# Minibinder design against RcdA

The target was the regulator of CtrA degradation, RcdA, from Pseudomonadota.

Target sequence: MSNHQFPFTVKLVESLYVEAMVLADEARSYFELTPEDQGLTRHDDIRIDMSCESLRVTTRLMHSIAWLLNQKAYFAGELSLHQLHSRSRSLGKCTSSDPFVVARLPQEAQRLVQETQHLLDRLVRLEKSLEAERLGFVEETALRPAVLQMQARLASELA

Starting minibinder: MTKEEEVAFLEGFIAFGEGLYERAAYELRRAVRRGRRGDVSEIDDEELEEDLEFFRMFARVVRRRR

The two are predicted to dock like this:
Amino acid sequence: MSNHQFPFTVKLVESLYVEAMVLADEARSYFELTPEDQGLTRHDDIRIDMSCESLRVTTRLMHSIAWLLNQKAYFAGELSLHQLHSRSRSLGKCTSSDPFVVARLPQEAQRLVQETQHLLDRLVRLEKSLEAERLGFVEETALRPAVLQMQARLASELA
Amino acid sequence: MTKEEEVAFLEGFIAFGEGLYERAAYELRRAVRRGRRGDVSEIDDEELEEDLEFFRMFARVVRRRR
Repeated sequence: MSNHQFPFTVKLVESLYVEAMVLADEARSYFELTPEDQGLTRHDDIRIDMSCESLRVTTRLMHSIAWLLNQKAYFAGELSLHQLHSRSRSLGKCTSSDPFVVARLPQEAQRLVQETQHLLDRLVRLEKSLEAERLGFVEETALRPAVLQMQARLASELA
Repeated sequence: MTKEEEVAFLEGFIAFGEGLYERAAYELRRAVRRGRRGDVSEIDDEELEEDLEFFRMFARVVRRRR
């Protein structure tokens, strides 16, 4: 079962990585614009909200890309499962955007917030799915060394 | 995309994030001085610095991979 999932999961992770990199490039291009070029007036609240949301979008992308890079390293055999868990930060801890604040922003900013949130939501679901499978494997492995030693001792005593 | 292009993109994205942080902090501090906002707590400096450092580590990992 797990062998059939690795080829699909590797392709999925690589596809999501490309998507994250495209979004990162789009976010950088848009948020580097001056407020005037973004279509903003001199209204302080909207400018402040834009700055805060651009930071939230960028942080989500950094977390997404870092998580995807860790997964790619794991599938390439460069990280053990233990190293993967110790180096990964939970994607579910990224700060959420307030939809009422986002609705006041220009449409391109709204799109970037929505697309990065959609990407993050997919990664969170993938993370939970992978953790469930790997936790079952880790639990089996954790039992296996101690249980195997016990079983081996019993088998040699009965033989 | 080549390995060098990927590393350059990631390092550029980190620098971009640092610039966004500086801009957001400036705008928020300015708004507080003008009485438009209550405080600067909307930006978590410690969490952002941890995220940037974390991302820098992964740019180095990408540079070393074959």

All structures and outcomes here were computed, and none was measured experimentally.

## The helix ends and interface margins

The first step put tryptophan in place of the binder's Val61, and the variant was predicted to bind about as strongly as the starting design, which remained the running best. On the second helix, valine had only grazed target Arg87. The larger ring lay against target Leu69, Ala73 and Arg87, but the added contact brought no evident benefit.

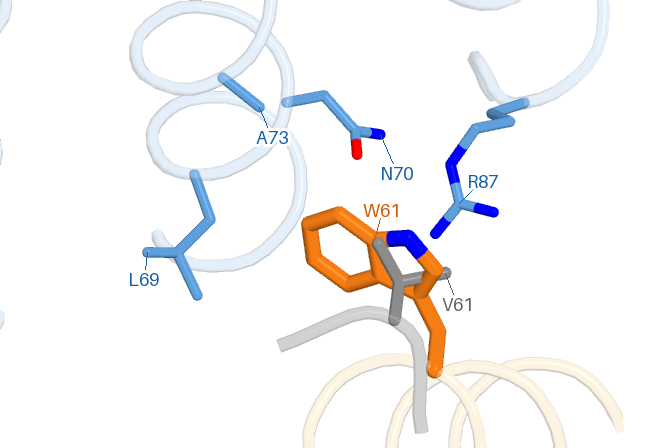
Tryptophan (orange) in place of Val61 (gray, overlaid on the new pose), with target Leu69, Asn70, Ala73 and Arg87 in blue. Each close-up shows one of several predicted models, with close polar atoms joined by dashes; the description keeps to bonds found in a majority of the models.

With methionine in place of both Glu6 and Arg37, predicted binding was reduced. Position 6, on the first helix, traded its hydrogen bond to target Tyr17 for contact with Leu69. Position 37, in the loop, lost target Ile48 and a salt bridge to Asp49. Methionine could reproduce neither polar interaction, so either mutation may have been responsible.

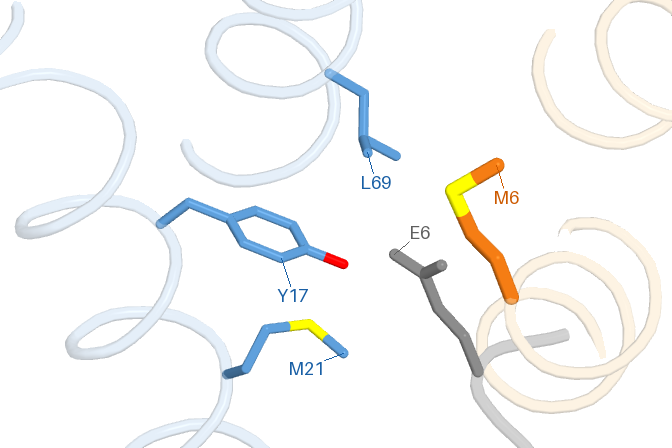
Methionine in place of Glu6, with target Tyr17, Met21 and Leu69.

Modelled binding with arginine in place of Glu27 held. This first-helix glutamate had skirted target Arg47, Ile48 and Ser51, and arginine only brushed Ser51. The position was probably too peripheral for charge reversal to matter, and the mutation was not kept.

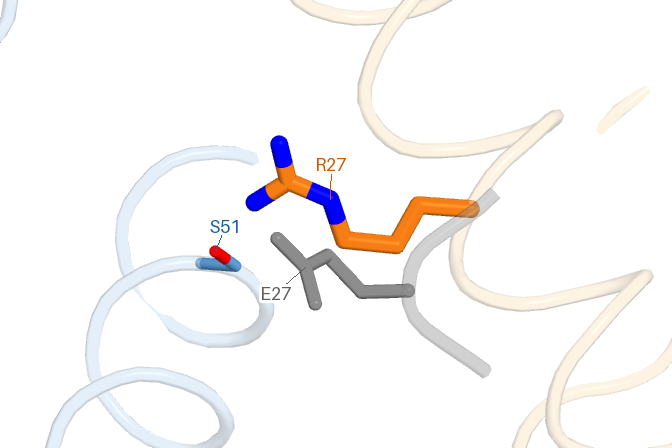
Arginine in place of Glu27, overlaid, with target Ser51.

## The first helix's aromatic face and the binder's tail

The variant with lysine in place of Phe9 and tryptophan in place of Phe16 was predicted to bind worse. Phe9 had covered target Met21, Ala24, Asp25 and Arg28, whereas lysine offered only a salt bridge to Asp25. Trp16 retained target Arg28, Glu32 and Thr58 but lost Phe31. The charge pair apparently could not repay the lost nonpolar packing.

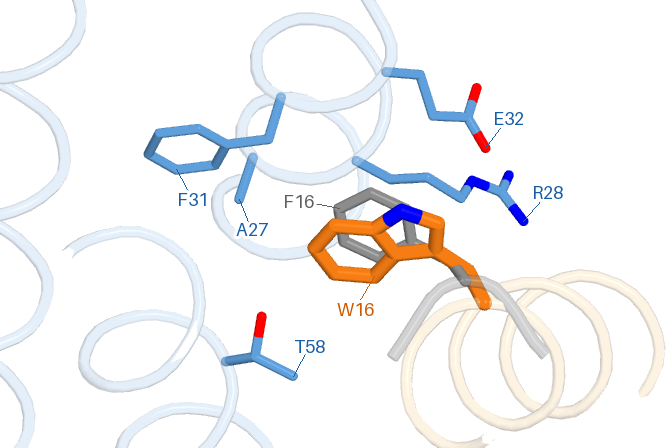
Tryptophan in place of Phe16, with target Ala27, Arg28, Phe31, Glu32 and Thr58.

Incorporating alanine in place of Arg66 did not alter computed affinity. The binder's last residue had scarcely reached target Glu78, and alanine found no stable partner, so there was probably little to lose. The running best kept its arginine.

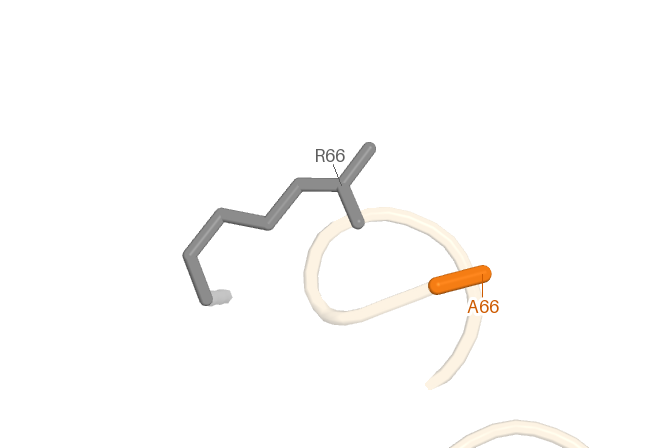
Alanine in place of Arg66, overlaid, with no target residue close enough to draw.

Given tyrosine in place of Phe9 and serine in place of Phe13, the binder was predicted to bind less well. Tyr9 hydrogen-bonded to the target backbone at Met21 and Asp25 but lost Ala24 and Arg28. Phe13 had nestled among target Ala24, Thr58, Leu61 and Met62, of which serine reached only Met62. Uncovering this largely nonpolar patch was a plausible cost, although the mutations were not separated.

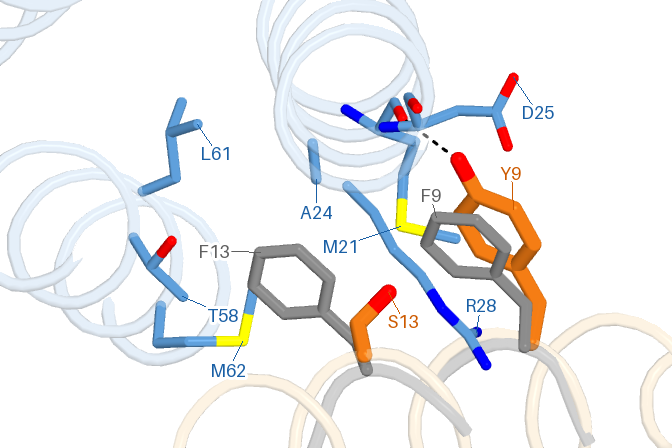
Tyrosine and serine in place of Phe9 and Phe13, with target Met21, Ala24, Asp25, Arg28, Thr58, Leu61 and Met62.

## Along the target's helix from Ser51 to Ala73

Tryptophan in place of Leu20, with isoleucine in place of Arg23, seemed in the model to bind less strongly than the running best. On the first helix, Leu20 had fitted against target Ser54, Leu55 and Thr58, while tryptophan met only Ser54, perhaps being too bulky to settle there. Position 23 lost its faint contact with target Phe31 and Ser51.

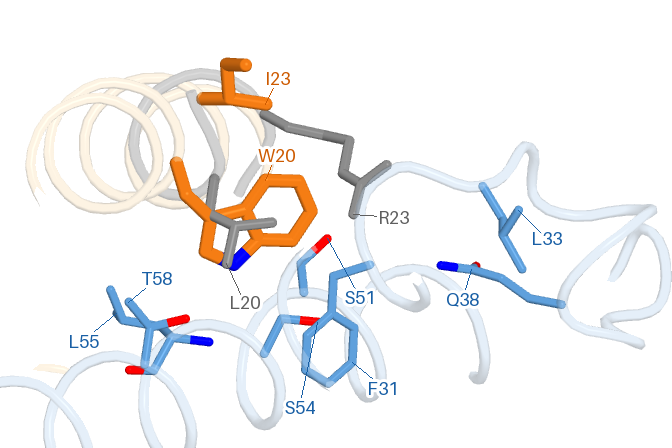
Tryptophan and isoleucine in place of Leu20 and Arg23, with target residues including Phe31, Ser51, Ser54, Leu55 and Thr58.

With isoleucine in place of Phe55 and lysine in place of Arg65, predicted binding improved greatly, and this second-helix variant became the running best. Phe55 had touched target Met62 and Ile65, and isoleucine kept only Met62. Position 65 exchanged a salt bridge to target Glu78 for contact with Leu69 and Ala73.

Elsewhere, binder Glu47 gained a salt bridge to target Arg56, and binder Asp51 lost its hydrogen bond to target His63 while gaining contact with Leu55 and Thr59. The smaller residue at 55 may have let the helix reseat, but neither mutation was tried alone.

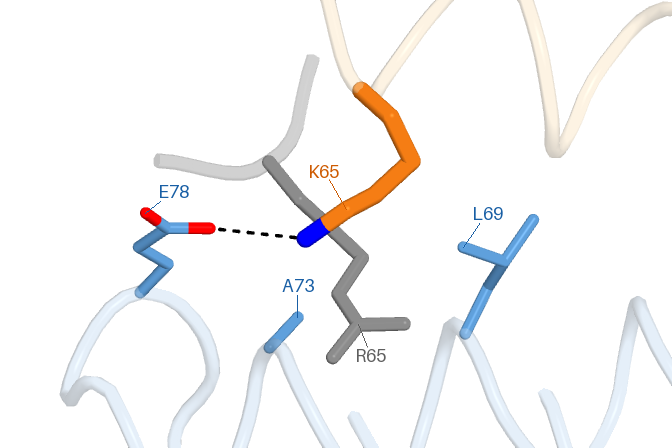
Lysine in place of Arg65, overlaid, with target Leu69, Ala73 and Glu78.

## The connecting loop and second helix

Computed binding with phenylalanine in place of Ile43 held steady, and the mutation was left behind. Early in the second helix, isoleucine had touched target Cys52, and the ring extended this to Leu55 and Arg56. The contacts did not explain why that failed to help.

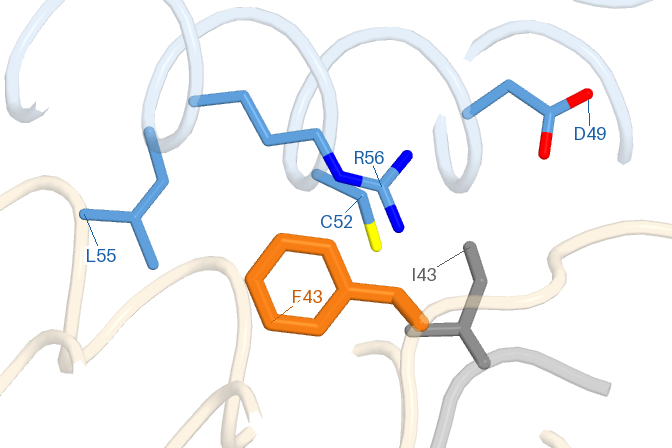
Phenylalanine in place of Ile43, with target Asp49, Cys52, Leu55 and Arg56.

The variant with tyrosine in place of Arg36 bound no differently in the model and was not kept. In the running best this loop arginine only skimmed target Asp45, while tyrosine rested against it. An uncharged ring presumably gained little from an acidic partner.

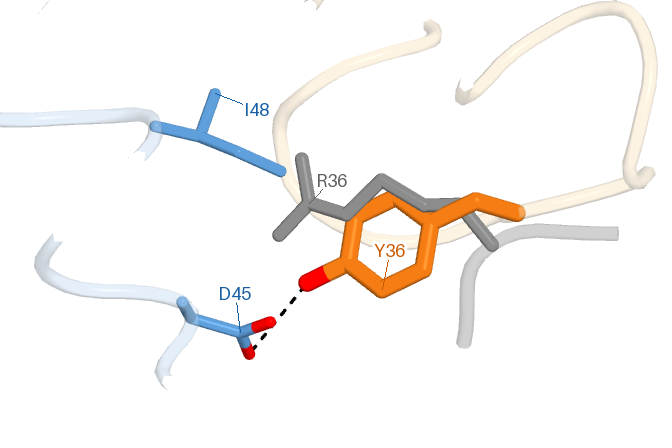
Tyrosine in place of Arg36, with target Asp45 and Ile48.

Incorporating isoleucine in place of Phe54 boosted predicted affinity, giving a new running best. Phenylalanine had lain against target Met62 and His63, whereas isoleucine met Thr59, His63 and Arg89. Salt bridges formed from binder Glu50 to target Arg89 and from binder Asp51 to target Arg56, and binder Tyr21 regained target Leu55. A compact side chain probably let the second helix bring its acidic residues nearer those arginines.

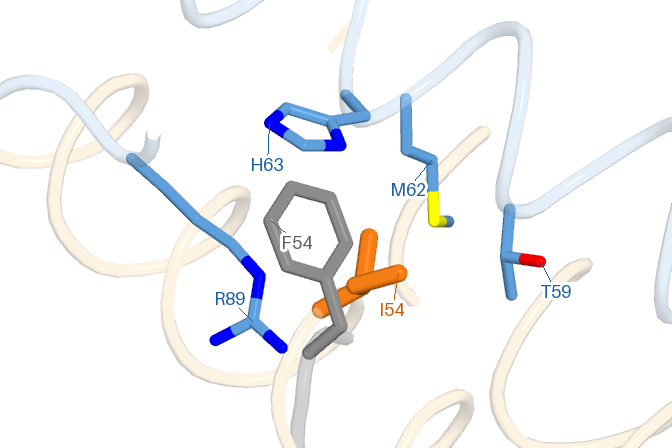
Isoleucine in place of Phe54, with target Thr59, Met62, His63 and Arg89.

Given glutamate in place of Arg23 and glutamine in place of Asp51, the binder was expected to bind no differently, and neither mutation was retained. Glu23 made firmer contact with target Ser51 than arginine had. Gln51 preserved contact with target Leu55 and the hydrogen bond to Thr59, but lost the Arg56 salt bridge. Either that bridge was dispensable or other changes offset its loss.

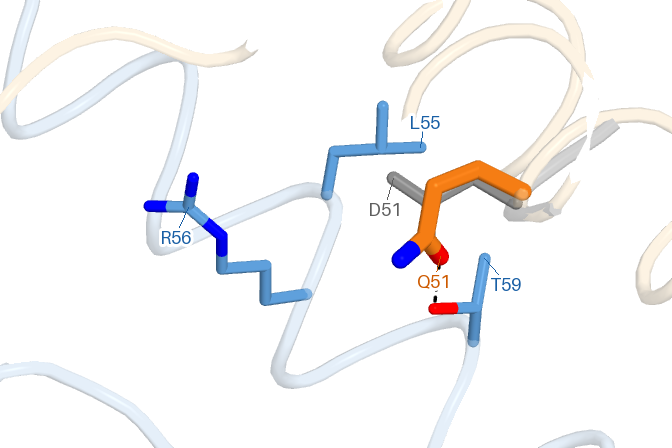
Glutamine in place of Asp51, with target Leu55, Arg56 and Thr59.

Glutamate in place of Arg23, now with arginine in place of Lys65, was predicted to bind about as strongly as the running best, which stood. Glu23 hydrogen-bonded to target Ser51. Arg65 touched target Leu69 as lysine had, but sat near the like charge of Lys72. This suggested that lysine at 65 was not essential by this stage.

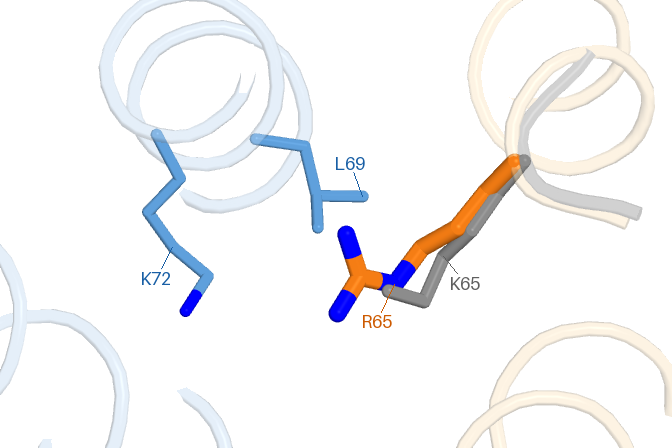
Arginine in place of Lys65, with target Leu69 and Lys72.

## Around the target's Asp45 to Cys52

Phenylalanine in place of Ile43, repeated on the newer running best, left predicted binding unchanged and was again set aside. This time neither side chain had a lasting target contact, which probably explained the indifference.

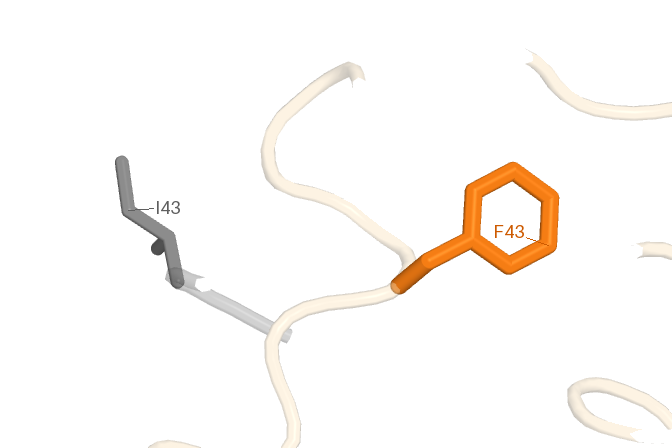
Phenylalanine in place of Ile43, overlaid, with no target residue close enough to draw.

Modelled binding with serine in place of Asp39 held. The loop aspartate had no stable target partner, and serine only brushed target Asp45 and Asp49. Removing a negative charge near this acidic patch apparently mattered little, and Asp39 stayed.

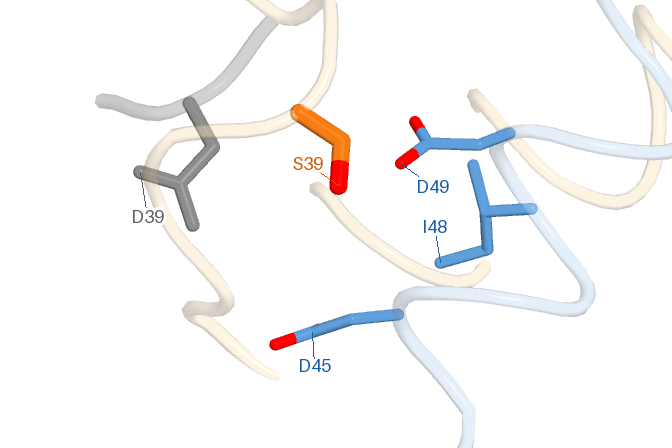
Serine in place of Asp39, overlaid, with target Asp45, Ile48 and Asp49.

The variant with leucine in place of Glu27 was computed to bind no differently and was not carried forward. Both side chains merely grazed target Ile48 and Ser51. Binder Arg37 gained a salt bridge to target Asp49 as binder Arg36 lost its own to target Asp45, possibly an even trade.

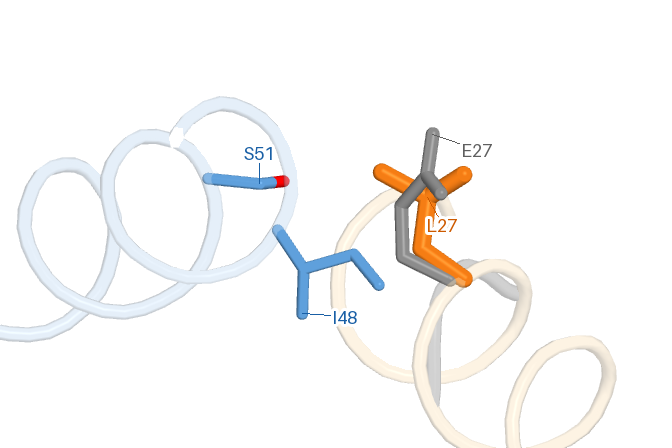
Leucine in place of Glu27, with target Ile48 and Ser51.

Combining leucine in place of Glu27 with serine in place of Asp39 did not alter predicted affinity or displace the running best. Leu27 now leaned on target Ile48, while position 39 remained without a steady partner. The pair fared as each mutation had alone.

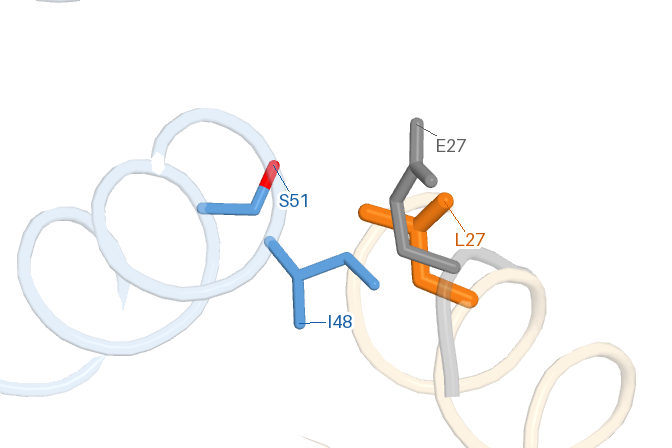
Leucine in place of Glu27 in the double variant, with target Ile48 and Ser51.

## The whole interface

The overall best design carried isoleucine in place of both Phe54 and Phe55, and lysine in place of Arg65. It was predicted to bind far better than the start, with a confidently modelled interface.

Final sequence: MTKEEEVAFLEGFIAFGEGLYERAAYELRRAVRRGRRGDVSEIDDEELEEDLEIIRMFARVVRRKR

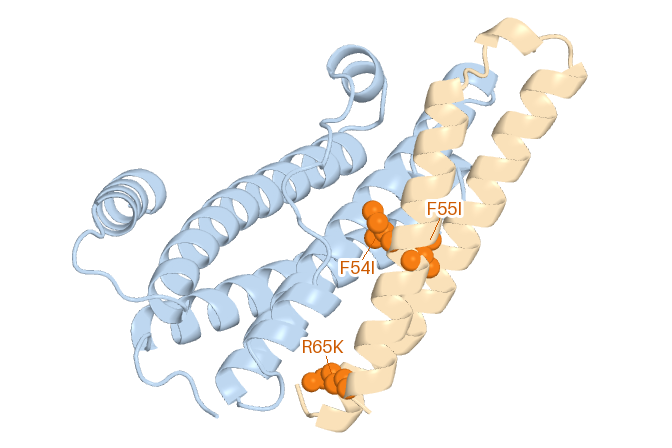
The final complex, with the target pale blue, the binder pale orange and the side chains that differ from the start as orange spheres.

On the binder's first helix, the predictions favored keeping Phe9, Phe13, Phe16 and Leu20. This nonpolar face covered the target from Met21 to Glu32 and from Ser54 to Met62, with binder Glu6 hydrogen-bonding to target Tyr17 at one end. Every step that changed these binder residues lowered predicted binding, though each involved paired mutations.

On the second helix, the predictions favored compact, branched hydrophobic residues over rings near target Thr59, Met62 and His63, shown directly at 54 and only suggested at 55. Around them, acidic binder residues met target arginines: Glu47 and Asp51 paired with Arg56, and Glu50 and Glu53 with Arg89. Neutral glutamine at 51 was nevertheless tolerated in a double variant.

Mutations at binder positions 27, 36, 39, 43, 61 and 66 offered no predicted gain, even when larger rings added contact. The predictions favored a snug nonpolar core bordered by complementary charges, and argued tentatively against polar replacements at 9 and 13, tryptophan at 16 and 20, and methionine at 6 and 37.